Designing a minibinder for a universal stress protein

The edge of a beta strand poses a double chemical problem. Its backbone offers hydrogen bonds in a fixed geometry, while the side chains around it have shapes and charges of their own to be matched. Our target, a universal stress protein from Carnobacteriaceae, presents a largely hydrophobic strand flanked by a helix and by loops carrying lysine and arginine.

Here is the target: MDMSEYKSILVPVDGSETSISAFKQGVHIAERNKADLYLVAILDKMDNAEEAAQLQKDKDSLFDELDRYARAHGVAVHKDMRTGDPKELISKDLLEEWNIDLIVMGATGKGAIAKLVVGSVTNHVIRNAPCDLLIVRKSQQTDF

And here is the starting binder, 63 residues long: DILDYLKSLPGKIVIFELEDLREDYEGKSDEEILEIAKEYAKKIGAEALIFGDFIILKMPRSQ

Here is the predicted structure of the unmutated complex.
């Protein structure tokens, strides 16, 4: 499937497997679209201080690994780290700053249950972001 | 094309890969999976449809 309409793609990562899968799918979309690709790690110290501290410790290794993946596909990545509320940053602030027209992010929920489960950050972004989203639930590559 | 048409309308689309959902909901048909997606779409004021290998939620034009 050709998604040639997107030119600026945001992928938030938190080190989880689904966020890494979301990034890899973002790379493939950027490759096909010749789009700018933005990788952001968000430290939510107010609600998740221990997880934020762990992500801060692991950030350089994670970014190096994801950058190598993107470079192997000919995609340059803008990498950044932000401290703050991921709901506001992803659904508003970063979209305005980088003129994002597609967010690729993990579902964060595990869907063995009767409902379509997404995490609270993802649900907020789905409801409030002004641009299109691709929601990634598994670690498989998708050919867009 | 339908995807291009949906993207041309005001509002936004939210895209899920149908194969991901089939793996999450083993034993359910595509129609049953669509009904689950419609239930979620209703909560967020969207309409859900299957398009090729995707489930697409379209936020309708408000007002």

Every structure and outcome that follows comes from computational prediction, and none is measured. In the starting model, the binder's first strand pairs with target L133 and I135, its second helix meets target R137 and K138, and its third helix lies against target L116 and I126. We compare each round with the best design so far, which we call the parent sequence. Substitutions always refer to the binder.

We begin by setting V14W against the parent sequence, and its predicted binding is far inferior. Binder V14 sits in the pairing strand, nestled against target I126, L133 and I135. With tryptophan there, the binder cannot be placed reliably. The likely reason is that a large indole does not fit where a small branched side chain does. We keep valine.

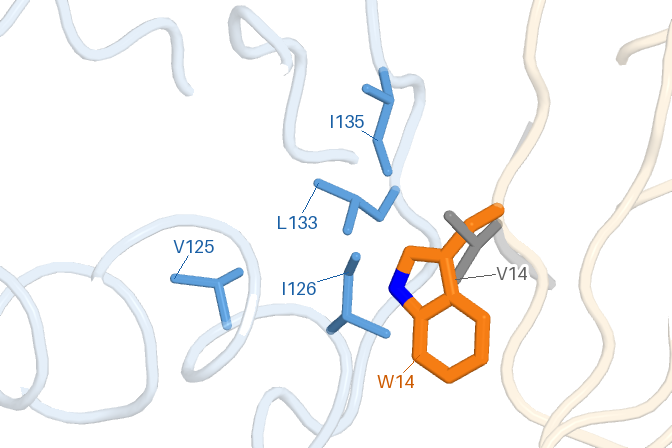
V14W, with the old side chain in gray, the new one in orange, and target V125, I126, L133 and I135 in blue. Only one of the repeated predictions is pictured each time, with dashes for its possible hydrogen bonds; the discussion ignores those that don't recur across predictions.

Relative to the same parent sequence, K12E seems to strongly disfavor the modelled complex. This first-strand lysine hydrogen bonds to the backbone of target I126 and A129, where a helix ends. Glutamate cannot donate to backbone carbonyls and would probably be repelled by them, which may be why no convincing arrangement emerges. Lysine stays.

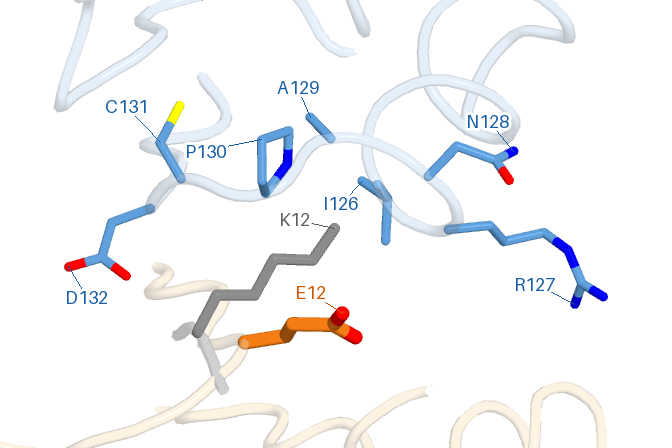
K12E, laid onto the earlier design's pose, beside target residues I126 through D132.

For I13L, the model expects binding to rise. Either residue rests against target D132, hydrogen bonds to it through the backbone, and pairs with target L133. Elsewhere, binder K7 and K43 lose contacts with target Y6 and R127 respectively, so the contacts do not explain the gain. I13L enters the parent sequence.

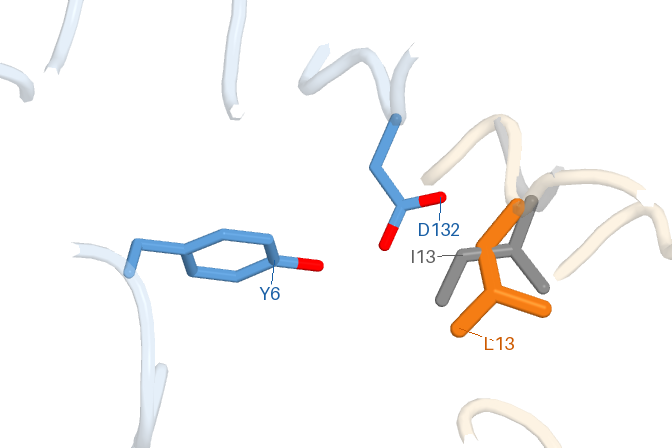
I13L beside target Y6 and D132.

The same exchange further along the strand, I15L, gives predicted binding indistinguishable from that of the parent sequence. Leucine preserves the backbone pairing and the packing against target L134, and also reaches target M3. The extra contact brings no evident benefit, and we keep isoleucine.

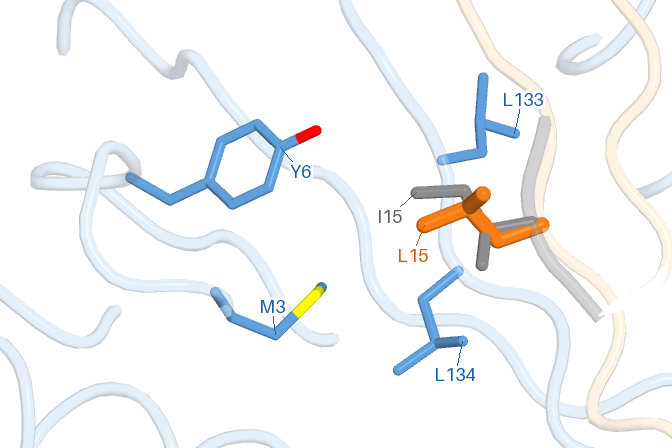
I15L with target M3, Y6, L133 and L134.

Next, F16L/D20N appears to strongly disfavor complex formation in the model. Binder F16, in the first strand, spans target L116 and I135, whereas leucine reaches only I135. In the second helix, binder D20 hydrogen bonds to the backbone of target R137 and K138, which asparagine merely grazes. Binder E23 also loses its salt bridge to target K138. Either substitution could be responsible, and both are dropped.

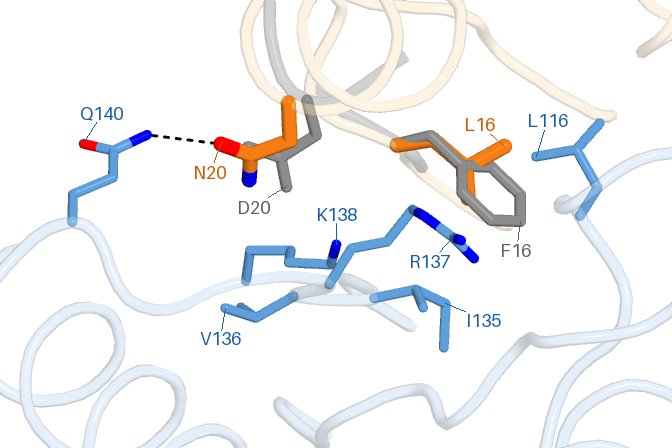
F16L/D20N with target L116, I135, R137 and K138.

For D24E/K28Y, binding is expected to rise. The longer glutamate keeps the second helix's salt bridge to target R137. Tyrosine replaces a loop lysine that had no lasting contact, and just brushes target I113 and A114. Binder Y40 also gains packing against target V118. We cannot divide the credit, and both substitutions join the parent sequence.

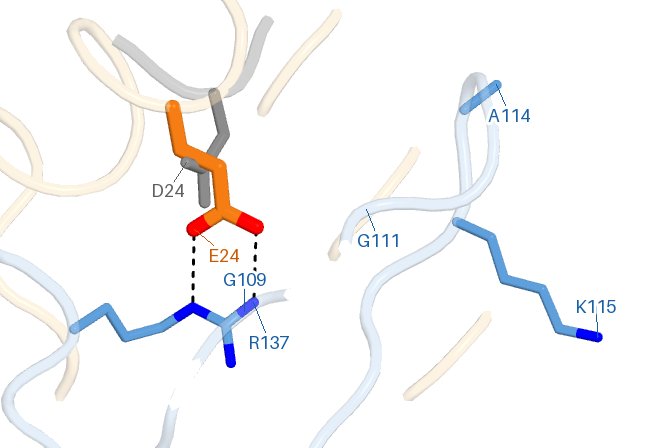
D24E with target G109, G111, A114, K115 and R137.

When D1S is set against this new parent sequence, its computed binding is about the same. Neither aspartate nor serine at the binder's amino terminus stays in touch with the target, so there is little reason for a difference. The substitution is not kept.

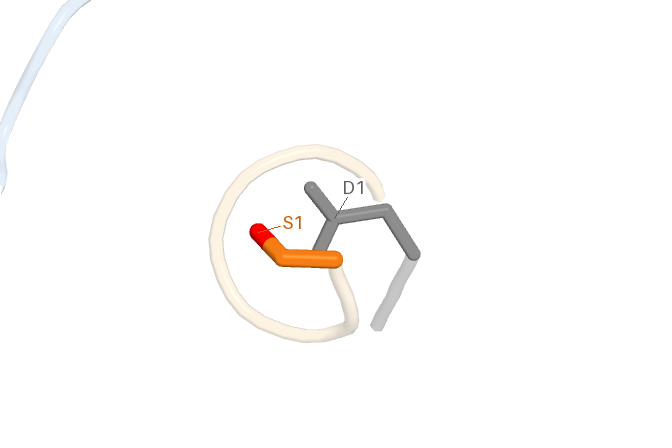
D1S, with no target residue near enough to be drawn.

D20Q/K43E/F51A seems to leave predicted complex formation unaffected. Glutamine retains the hydrogen bond to the backbone of target R137 but lets go of K138. In the third helix, K43E removes a positive charge close to target K115, while F51A in the second strand gives up packing on target M1. Relief of repulsion might offset the losses, or each change might matter little. The parent sequence stands.

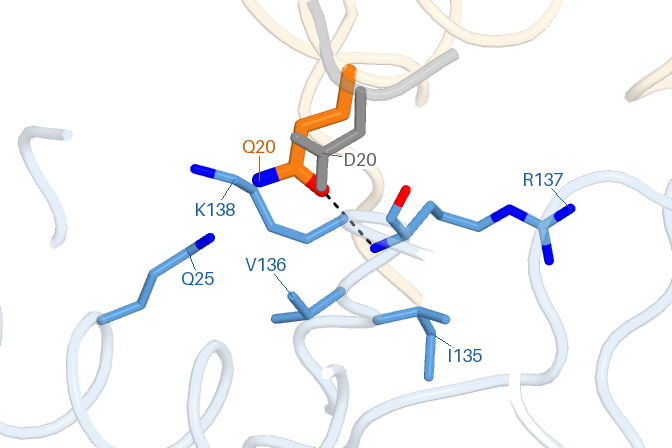
D20Q with target Q25 and I135 through K138.

For K12H/V14I/E17A, all in the first strand, the model expects binding to hold. Histidine keeps a hydrogen bond to the backbone of target A129, isoleucine packs against target I126 and L133 as valine does, and alanine gives up a hydrogen bond to target Q25. This suggests room for another donor at binder position 12 and a slightly larger aliphatic group at 14, at least in this combination. None is carried forward.

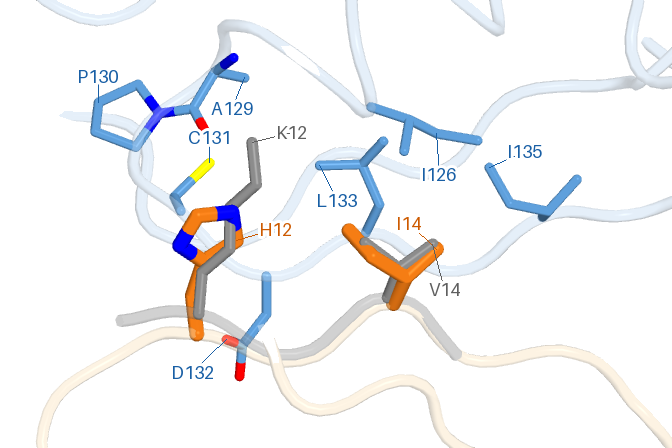
K12H/V14I with target I126, A129 through L133, and I135.

We set F16L/E24L/I56V against the parent sequence and find its predicted binding far inferior. Leucine at binder position 24 cannot form the salt bridge to target R137, and leucine at 16 loses its packing against that same arginine. In the third strand, valine no longer reaches target M1. Both variants containing F16L have fared badly, which casts suspicion on it without isolating it. We discard all three.

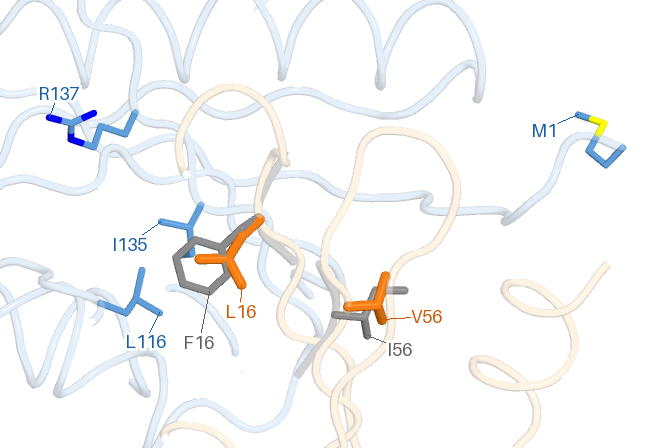
F16L/I56V with target M1, L116, I135 and R137.

Y25K is predicted to strongly disfavor complex formation. This loop tyrosine hydrogen bonds to the backbone of target K115. Lysine keeps that bond and adds others to target A112 and I113, yet binder V14 loses its packing on target L133, and binder Y40 on target I126. Perhaps the aromatic ring helps seat the surrounding hydrophobic surface in a way that extra hydrogen bonds cannot replace. Tyrosine stays.

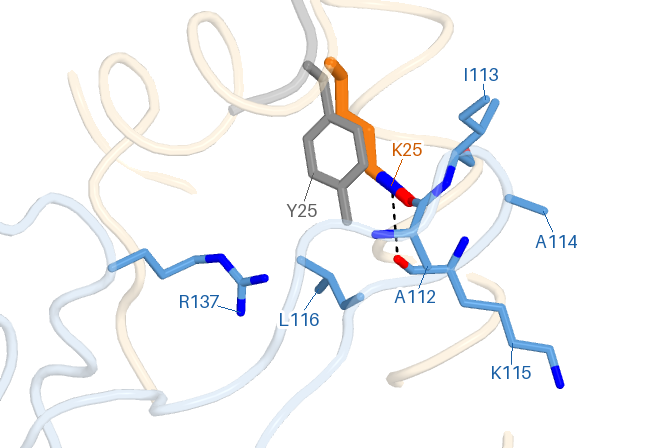
Y25K beside target A112 through L116, and R137.

For K12E/E24S, the model expects binding to fall sharply. Glutamate at binder position 12 loses the bonds to the backbone of target I126 and A129 and finds no steady partner. Serine trades the salt bridge with target R137 for a hydrogen bond to the backbone of target T142, and the binder shifts position. K12E was already damaging alone, so we cannot tell what E24S adds. Neither is kept.

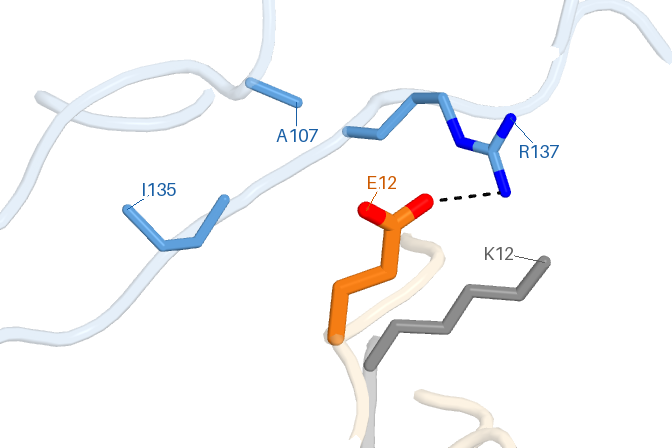
K12E, with the old binder laid onto the new pose, near target A107, I135 and R137.

Compared with the parent sequence, I44V has indistinguishable predicted binding. This third-helix residue leans on target R127, and valine maintains that contact while also touching target I126. The extra carbon of isoleucine appears dispensable, but without a gain the parent sequence is unchanged.

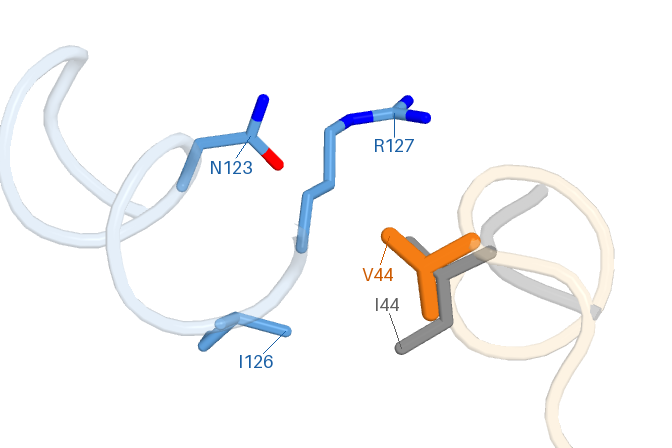
I44V with target N123, I126 and R127.

D1S/E17I/I44V seems to favor the modelled complex. Serine still makes no stable contact, and valine still leans on target R127. At binder position 17, a hydrogen bond to target Q25 gives way to packing against target L134, plausibly extending the hydrophobic contact along the paired strands. D1S and I44V were each neutral alone, which points toward E17I, although it is never tried by itself. All three enter the parent sequence.

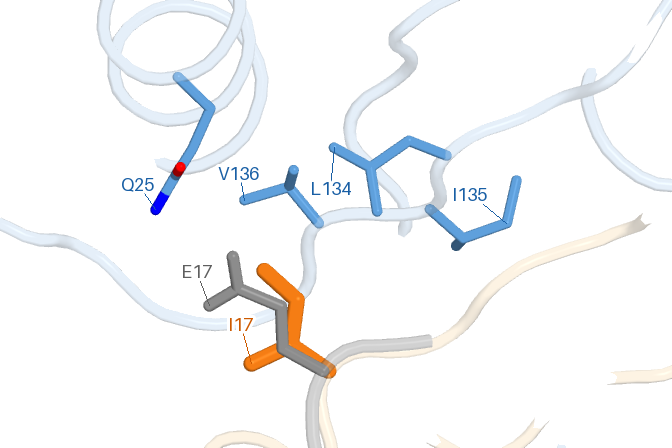
E17I with target Q25, L134, I135 and V136.

For K43R, binding is expected to hold. Arginine keeps the third helix's backbone hydrogen bond to target R127, reaches the backbone of target L116, and no longer sits close to the like charge of target K115. Since glutamate was also tolerated here in combination, charge at this position probably matters little. We retain lysine.

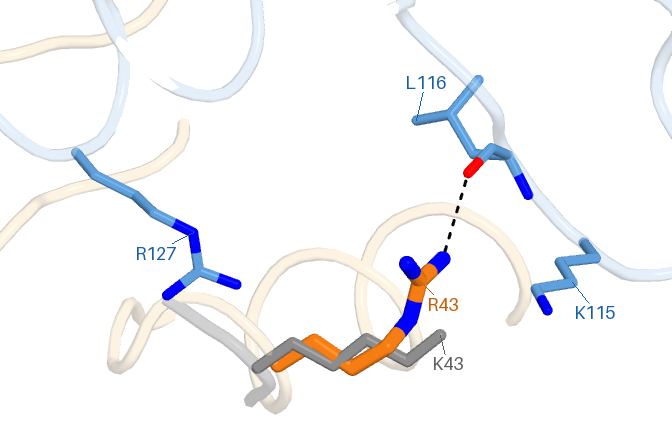
K43R with target K115, L116 and R127.

Set against the parent sequence, L3N/I15A/D20M shows inferior predicted binding. In the first helix, asparagine exchanges packing on target M1 for a hydrogen bond to the backbone of target D2. Alanine preserves strand pairing but loses side-chain contact with target M1 and L134. Methionine touches target V136 in place of R137 and K138, forfeiting a hydrogen bond. Any of these losses could contribute, and the variant is dropped.

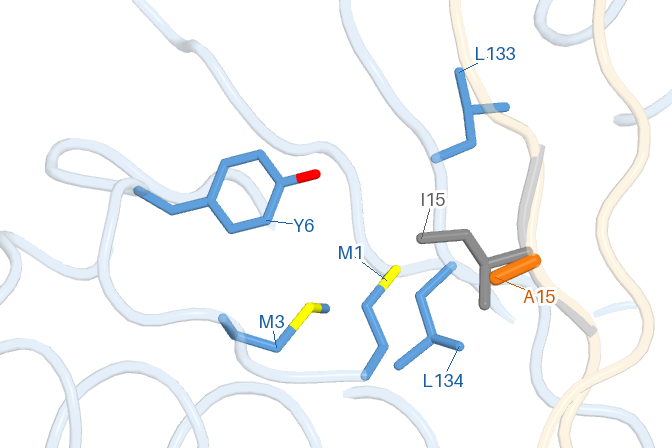
I15A with target M1, M3, Y6, L133 and L134.

F54L appears to leave complex formation unaffected in the model. Leucine in the third strand still contacts target M1 and also meets target F144, while binder I56 slips away from target M1. An aromatic ring seems unnecessary here, but the parent sequence stays as it is.

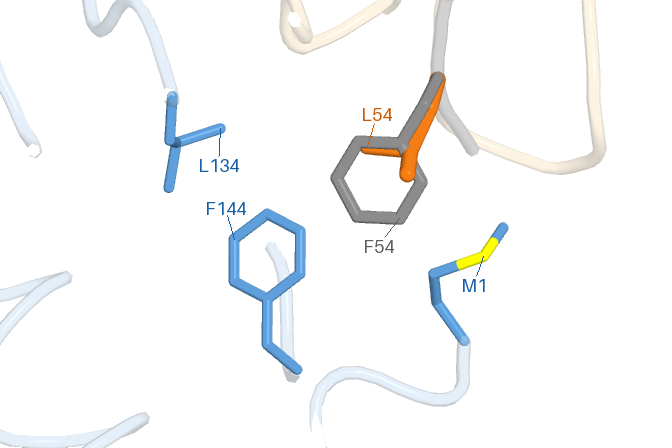
F54L with target M1, L134 and F144.

The best design overall therefore carries D1S/I13L/E17I/D24E/K28Y/I44V. It is predicted to bind far better than the starting design, and its interface is modelled with confidence.

Here is its sequence: SILDYLKSLPGKLVIFILEDLREEYEGYSDEEILEIAKEYAKKVGAEALIFGDFIILKMPRSQ

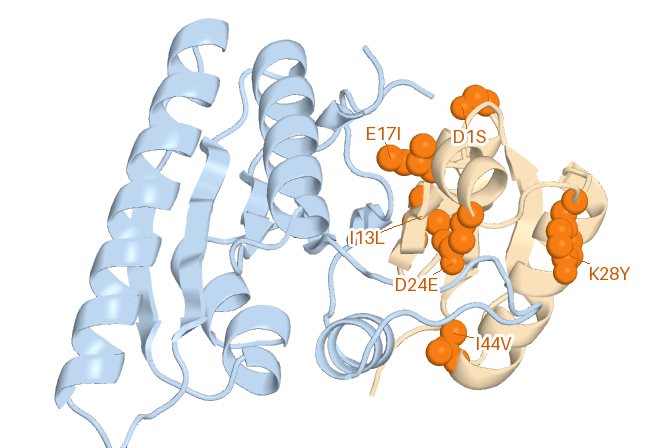
The final complex, with the target in pale blue, the binder in pale orange, and side chains that differ from the start as orange spheres.

So what does this target want? The predictions favor a binder strand that pairs with target L133 and I135 and carries well-fitted aliphatic side chains: leucine at 13, valine or isoleucine at 14, isoleucine or leucine at 15, and probably isoleucine at 17. At binder position 12, they favor a hydrogen bond donor such as lysine, facing the backbone at the end of the target's helix.

Around that strand, they favor tyrosine at binder position 25 and, on the less direct evidence of combined substitutions, phenylalanine at 16, an acid at 24 to meet target R137, and a residue at 20 that hydrogen bonds to that arginine's backbone. Binder I36 and Y40 cover target L116 but were never varied, while binder positions 1, 43, 44 and 54 tolerate the changes tried. What the predictions most clearly warn against is tryptophan at 14, glutamate at 12, and lysine in place of the tyrosine at 25.